Designing a minibinder against Mlr2375

The target is the Mlr2375 protein from the Rhizobium/Agrobacterium group.

Target sequence: MEQRAVDQLKTIARINRSYPDFQMSSSERLERWAEILELNPDRSLSTFRETEYQPDEIRAAMRGDGTAIAVAFGDPVLRAAGMRDDTYGEARRFFELSDRQIHKLVCFCHFGAHVSASTVAHQVRSIATRRSSGPLAYLASFFRR

Starting binder sequence: MISERIFEWLIRVARYLRRLYRRRELDPEEFVIFAAILYFFWKLYREPGIPEERREKIREVLA

The two are predicted to dock like this:
Amino acid sequence: MEQRAVDQLKTIARINRSYPDFQMSSSERLERWAEILELNPDRSLSTFRETEYQPDEIRAAMRGDGTAIAVAFGDPVLRAAGMRDDTYGEARRFFELSDRQIHKLVCFCHFGAHVSASTVAHQVRSIATRRSSGPLAYLASFFRR
Amino acid sequence: MISERIFEWLIRVARYLRRLYRRRELDPEEFVIFAAILYFFWKLYREPGIPEERREKIREVLA
Repeated sequence: MEQRAVDQLKTIARINRSYPDFQMSSSERLERWAEILELNPDRSLSTFRETEYQPDEIRAAMRGDGTAIAVAFGDPVLRAAGMRDDTYGEARRFFELSDRQIHKLVCFCHFGAHVSASTVAHQVRSIATRRSSGPLAYLASFFRR
Repeated sequence: MISERIFEWLIRVARYLRRLYRRRELDPEEFVIFAAILYFFWKLYREPGIPEERREKIREVLA
């Protein structure tokens, strides 16, 4: 029954040549990440070890299996919005995080080996709240109308 | 505002696609459809004034 409905949706999408345009701001991407983490707030997540000792290229390629980054990549909404994989570097690019911000979210030196999903979600929301990029970025956007 | 019948139909489709997604059985076109339905529900979930019964079902589907 449901596969028939899916096949009908495929036909409609093909006829209309219309798929939704996933334009999520970085703040919306962070809010979605926090929401997914909070679905299982007591879940124990792994952390990245020794990120600060790796060359930039190696650090960016580090895979995030079991981490909060893997939770984000498991979300079809975030993947449709353009999240390409579950690496440290991709999370930094996709969520527009500074080195300091991503380090505080996922690395061993802040949490030890494990961290609760709710703890990461709180920090993700803190970044999202401040994502107005500071007062200067806000004022600049206002004047650039 | 979508009809209750269409809303319930989309909820059932989303649950079905979520099962296939978790089994890694979605083809690329089905993945786009699934993501589009979830994005639609996520935007709807954020609207003020949505009936709480619909909000709860959307929250479950977005889980």

All structures and binding effects described here were computed, not measured.

1. The first variant, Phe31Leu/Phe34Leu, replaced two aromatic rings on the binder's second helix with smaller aliphatic side chains. The starting design had no reliable placement on the target, so what the rings touched was unknown. The prediction was that the target would find this binder an essentially unchanged partner. The leucines did not settle the placement, and the starting design remained the baseline.

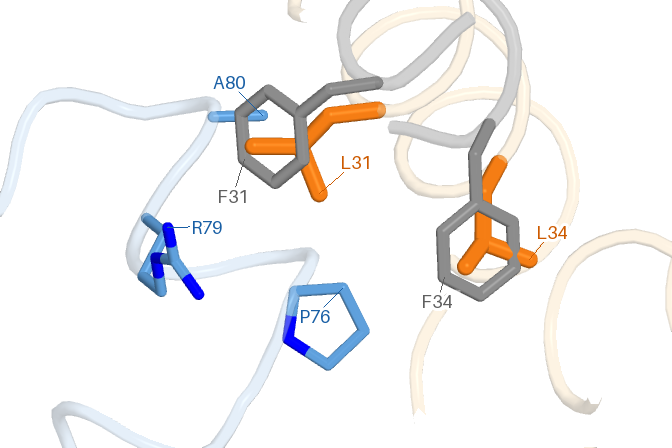
Phe31Leu/Phe34Leu with target Pro76, Arg79 and Ala80, showing old side chains in gray, new ones in orange and target residues in blue. In every panel, a dashed line is a polar contact in that particular model; the discussion ignores those that don't recur across predictions.

2. Trp9Leu/Ile33Trp removed a bulky ring from the first helix and added one to the second, at positions with no assignable contacts. This binder was expected to bind less avidly than the baseline. Its position on the target was also uncertain, so neither substitution could be singled out as the cause.

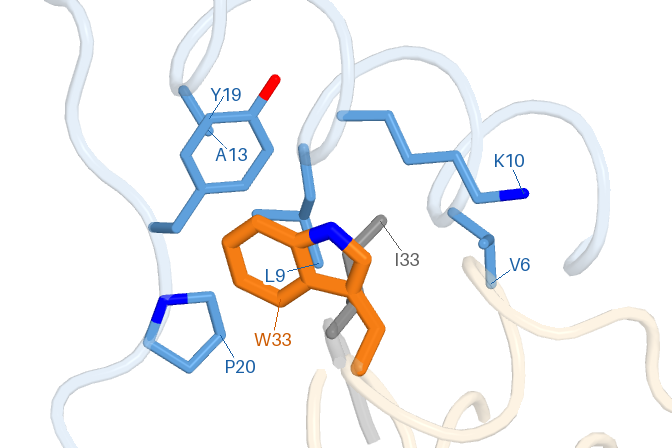
Ile33Trp with target Val6, Leu9, Lys10, Ala13, Tyr19 and Pro20.

3. Ala36Asp/Tyr39Trp put a negative charge and a larger ring on the second helix, replacing residues whose partners were unknown. In this variant, the modelled interaction was weakened. Burying an aspartate is generally costly, but with no dependable complex to inspect, that explanation remained a guess.

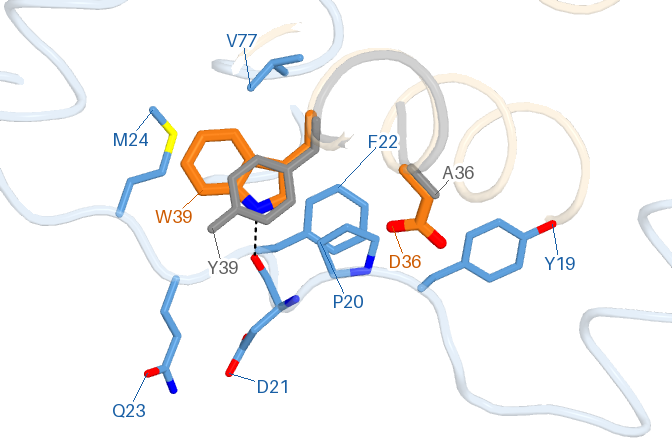
Ala36Asp/Tyr39Trp with the target stretch from Tyr19 to Met24 and target Val77.

4. Leu17Pro changed a first-helix leucine that had no established contacts. The predicted result was a regression from the baseline, again without a clear binding mode. Proline lacks the backbone amide hydrogen that a helix uses for hydrogen bonding, so it may have disturbed the binder's own fold.

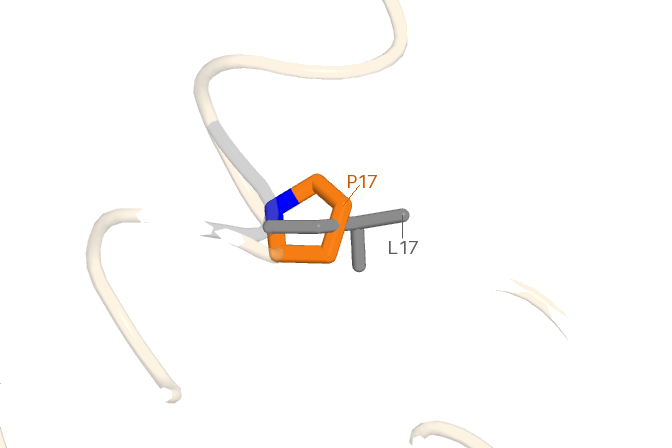
Leu17Pro, with the old binder overlaid on the new pose and no target residue near enough to draw.

5. Glu29Ile/Ile33Arg exchanged an acid for a hydrophobic residue, and a hydrophobic residue for a base, on the second helix. Neither original side chain had a known partner. With both substitutions built in, the target was predicted to find the binder a looser partner. The helix had become more positive, but no trustworthy contacts showed whether that mattered.

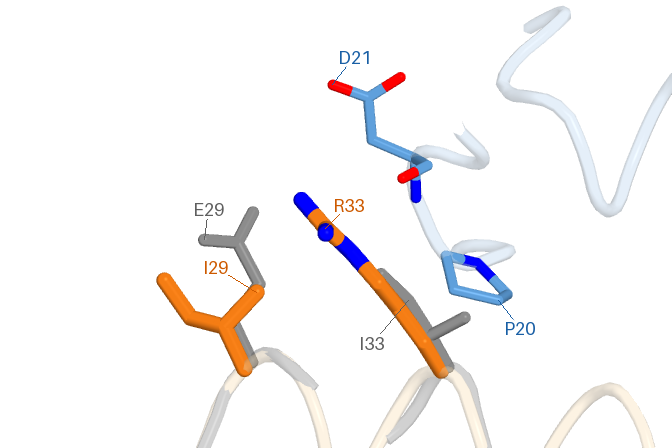
Glu29Ile/Ile33Arg with target Pro20 and Asp21, the old binder overlaid on the new pose.

6. Phe31Tyr/Leu62Arg added a hydroxyl on the second helix and a positive charge on the third, where the original contacts were unresolved. The binder was expected to bind about as avidly as the baseline. It still lacked a definite place on the target, and the pair was not kept.

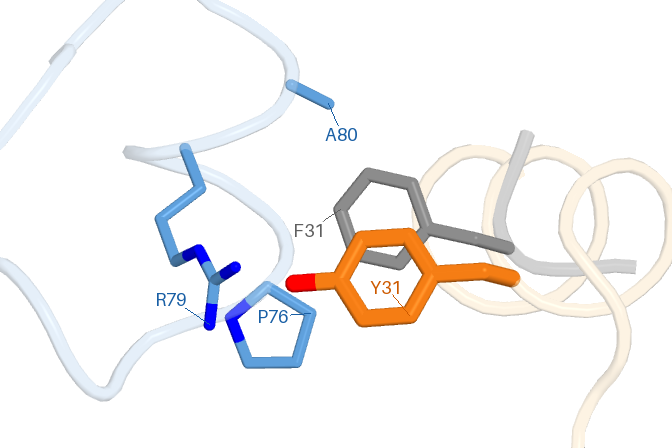
Phe31Tyr with target Pro76, Arg79 and Ala80.

7. Arg12Gln replaced a first-helix arginine, its partners unknown, with a neutral polar residue. The computed interaction was roughly preserved. Docking stayed ambiguous and the baseline kept its arginine, although that charge seemed to matter little in this background.

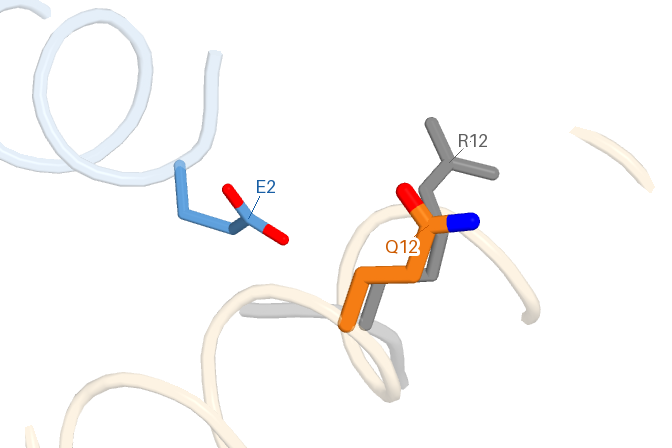
Arg12Gln with target Glu2.

8. Leu17Ile/Phe31Met reshaped two hydrophobic side chains on the first and second helices, neither with defined contacts. The prediction was a step back from the baseline. No credible interface emerged to explain it, though isoleucine, which branches close to the backbone, generally suits a helix less well than leucine.

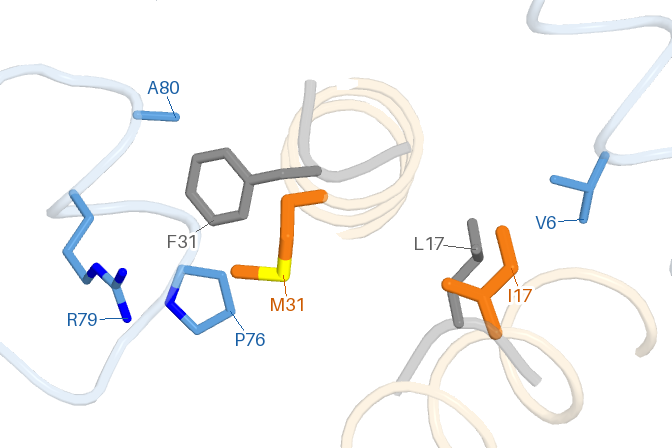
Leu17Ile/Phe31Met with target Val6, Pro76, Arg79 and Ala80.

9. Leu38Ser put a small polar residue in place of a second-helix leucine whose neighbours on the target were undetermined. The target was predicted to find this binder a tighter partner, and Leu38Ser entered the baseline. The binder now took up a well-defined position, with Ser38 only grazing target Arg32, Pro76 and Val77. Since serine made so little contact, the benefit may have come from removing bulk that had kept the rest of the helix from seating.

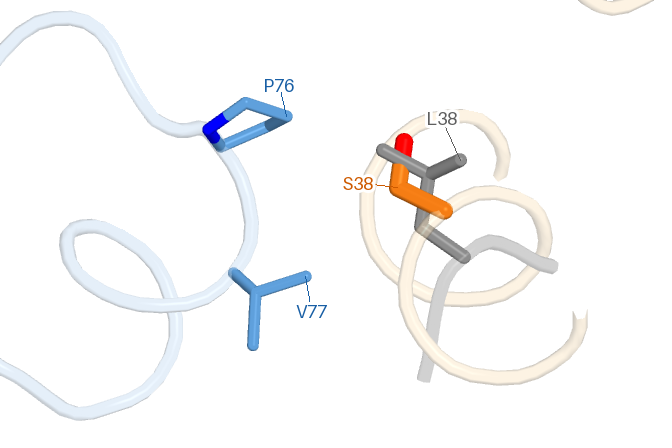
Leu38Ser with target Pro76 and Val77.

10. Phe31Trp/Phe34Tyr enlarged two rings on the second helix. In the new baseline, Phe31 rested against target Pro76, Arg79 and Ala80, while Phe34 also leaned on Pro76. The variant was expected to bind less avidly than the baseline. It lost its defined placement, suggesting that this patch did not readily accommodate the extra size or polarity of at least one ring.

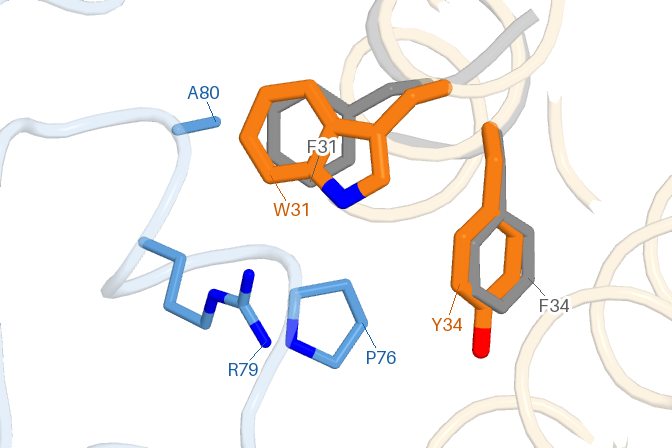
Phe31Trp/Phe34Tyr with target Pro76, Arg79 and Ala80.

11. Arg59Phe/Leu62Phe introduced two aromatic residues on the third helix. Arg59 had lightly brushed target Leu39, and Leu62 had just reached target Arg32 and Leu39. In this variant, the modelled interaction was greatly weakened, and the binder could no longer be placed reliably. Rigid rings may have fitted poorly at this partly charged edge, despite the nearby target leucine.

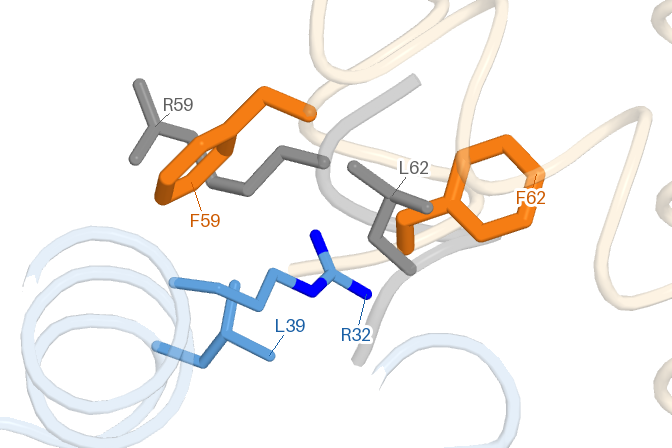
Arg59Phe/Leu62Phe with target Arg32 and Leu39.

12. Ala36Thr enlarged a second-helix alanine that sat against Pro20 in a target loop. The computed outcome was a regression from the baseline. The binding mode became uncertain, leaving no new contacts to interpret. In this background, a branched side chain may have been harder to seat against the loop than a methyl group.

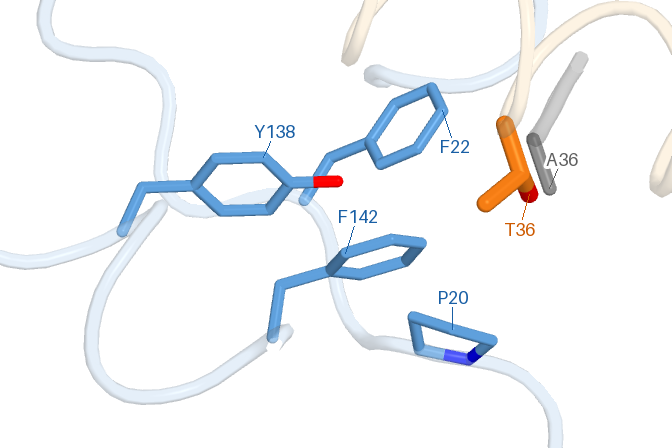
Ala36Thr with target Pro20, Phe22, Tyr138 and Phe142.

13. Arg12Gln/Tyr21Met altered two first-helix residues. Arg12 had only skimmed target Glu2, while Tyr21 lay against target Pro76 and hydrogen-bonded to Arg79 and the backbone of Gly74. The target was predicted to find this binder a far looser partner. No dependable complex remained. Losing the tyrosine was the likelier cause, since methionine offers neither a ring nor a hydroxyl, but Arg12Gln had been tried alone only in the poorly placed starting design.

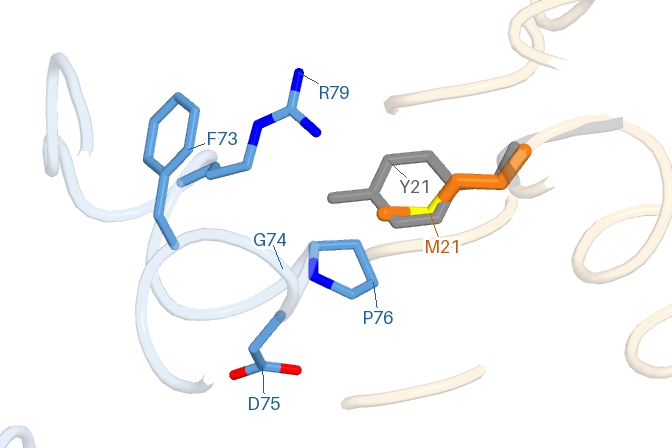
Tyr21Met with target Phe73, Gly74, Asp75, Pro76 and Arg79.

14. Ala36Thr/Leu62Glu changed the alanine facing target Pro20 together with the third-helix leucine that lightly touched target Arg32 and Leu39. This binder was expected to bind far more avidly than the baseline, and both substitutions were carried forward. Glu62 formed a salt bridge with target Arg32, while Thr36 stayed against Pro20. Elsewhere, binder Trp42 gained contact with target Glu28, binder Glu29 lost a hydrogen bond to target Tyr19, and binder Phe31 lost contact with target Ala80. Because Ala36Thr alone had been unfavorable on the same baseline, the gain pointed to Glu62, probably through turning a marginal contact into a complementary charge pair.

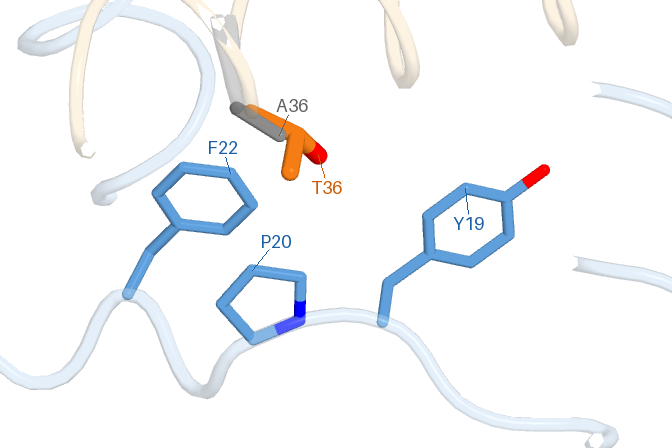
Ala36Thr with target Tyr19, Pro20 and Phe22.

15. Arg46Lys swapped one positive residue for another on the second helix, where the arginine formed a salt bridge with target Glu31. The predicted interaction was essentially preserved. Lys46 kept the bridge, suggesting that charge mattered more here than the group carrying it. Binder Phe31 regained contact with target Ala80 and binder Trp42 reached target Glu31, but without a clear benefit, so the baseline retained Arg46.

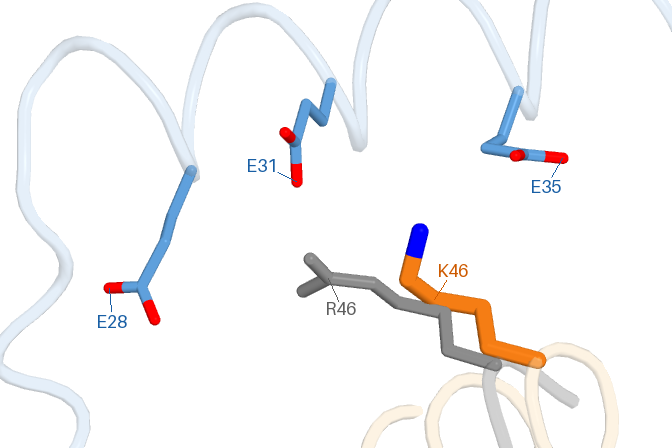
Arg46Lys with target Glu28, Glu31 and Glu35.

16. Ile6Ala/Phe41Leu trimmed hydrophobic residues on the first and second helices, neither of which touched the target consistently. The computed result was an improvement on the baseline, and both were kept. The new residues made no lasting contact either, but binder Trp42 now pressed against target Glu31 and Glu35. Binder Arg18 also came near target Arg32, a potentially repulsive pairing. The benefit was presumably indirect, perhaps a shift in how the binder's helices fitted together, and could not be assigned to either substitution alone.

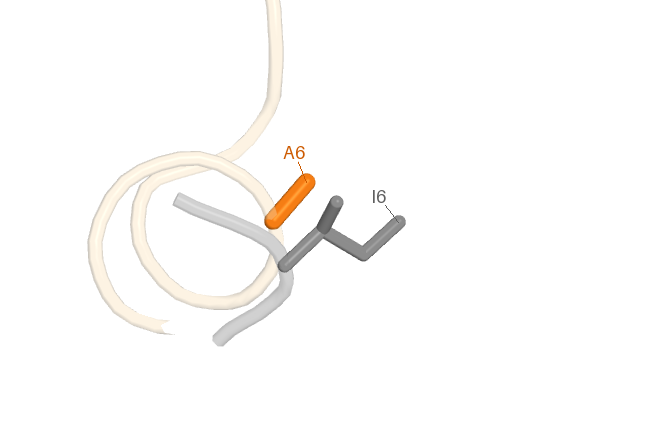
Ile6Ala, with no target residue near enough to draw.

17. Tyr21Phe/Glu30Met removed a hydroxyl from the first helix and a charge from the second. Tyr21 had engaged target Gly74, Pro76 and Arg79, while Glu30 hydrogen-bonded to target Gln3 and lay along target Lys10, forming a salt bridge with it. The target was predicted to find this binder a much looser partner. Phe21 merely rested on target Arg79, and Met30 on target Val6 and Lys10. Binder Tyr39 gained contact with target Pro20, and binder Arg18 moved away from target Arg32. These changes apparently could not make up for the missing polar bonds, though the cost of each substitution was not separated.

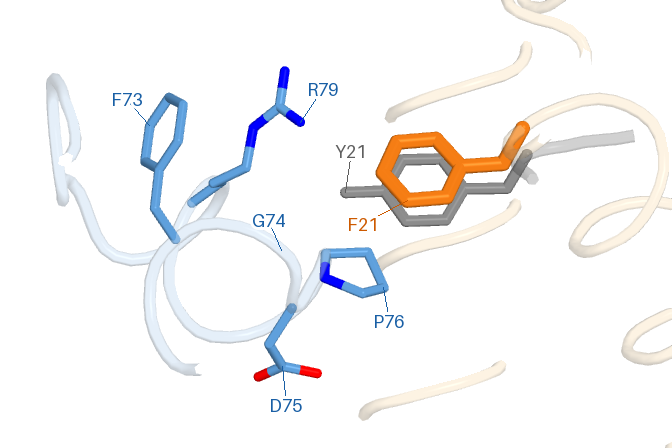
Tyr21Phe with target Phe73, Gly74, Asp75, Pro76 and Arg79.

18. Phe31His/Val32Ile changed neighbouring second-helix residues. Phe31 had covered target Pro76, Arg79 and Ala80, and Val32 had touched target Tyr19. The variant was expected to bind far less avidly than the baseline. His31 made no persistent contact, whereas Ile32 reached both Tyr19 and Pro20, and binder Glu30 gained contact with target Val6. The likeliest explanation was that the smaller, more polar histidine could not replace phenylalanine's hydrophobic packing, although a cost from Val32Ile was not excluded.

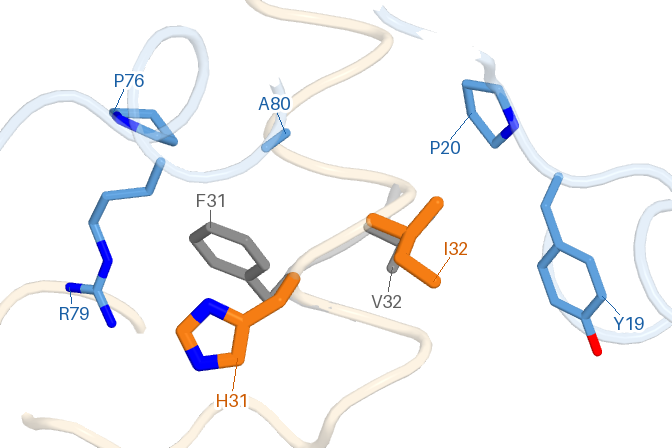
Phe31His/Val32Ile with target Tyr19, Pro20, Pro76, Arg79 and Ala80.

The best design overall was variant 16, which carried Ile6Ala/Ala36Thr/Leu38Ser/Phe41Leu/Leu62Glu. It had a confidently modelled interface and was predicted to bind far better than the starting design.

Final binder sequence: MISERAFEWLIRVARYLRRLYRRRELDPEEFVIFATISYFLWKLYREPGIPEERREKIREVEA

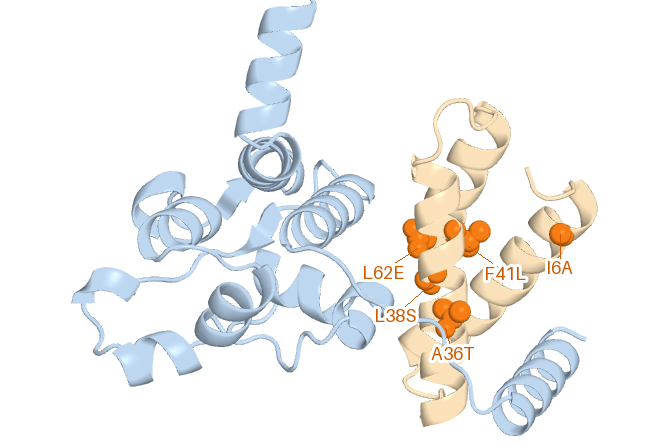
The whole final complex, with the target in pale blue, the binder in pale orange and side chains that differ from the start as orange spheres.

Against Mlr2375, the predictions favored aromatic side chains around target Pro76, supplied by binder Tyr21, Phe31 and Phe34, with the tyrosine also providing hydrogen bonds. Nearby, position 38 did better with a small serine than with leucine. Further packing in the final model came from binder Trp9, Tyr16, Leu17 and Ile33 on the target's N-terminal helix, binder Tyr39 on target Phe22, Met24 and Val77, and binder Trp42 across target Met24 and the helix from Glu28 to Glu35. None of those contributions was tested in isolation on a well-placed binder.

Around that packing, the predictions favored complementary charges. The clearest case was glutamate at binder position 62, facing target Arg32. Binder Asp27, Glu29 and Glu30 supplied acids for target Lys10 and Arg14, while binder Lys43 and Arg46 supplied bases for target Glu28 and Glu31, with lysine serving about equally well at 46. Smaller residues at positions 6 and 41 helped as a pair without steady target contact.

The predictions disfavored proline within the first helix, variants that stripped the polar groups from binder Tyr21 and Glu30, histidine at 31, larger rings at 31 and 34, and phenylalanines at 59 and 62. Most of those warnings came from paired substitutions, so they applied most firmly to the combinations tried.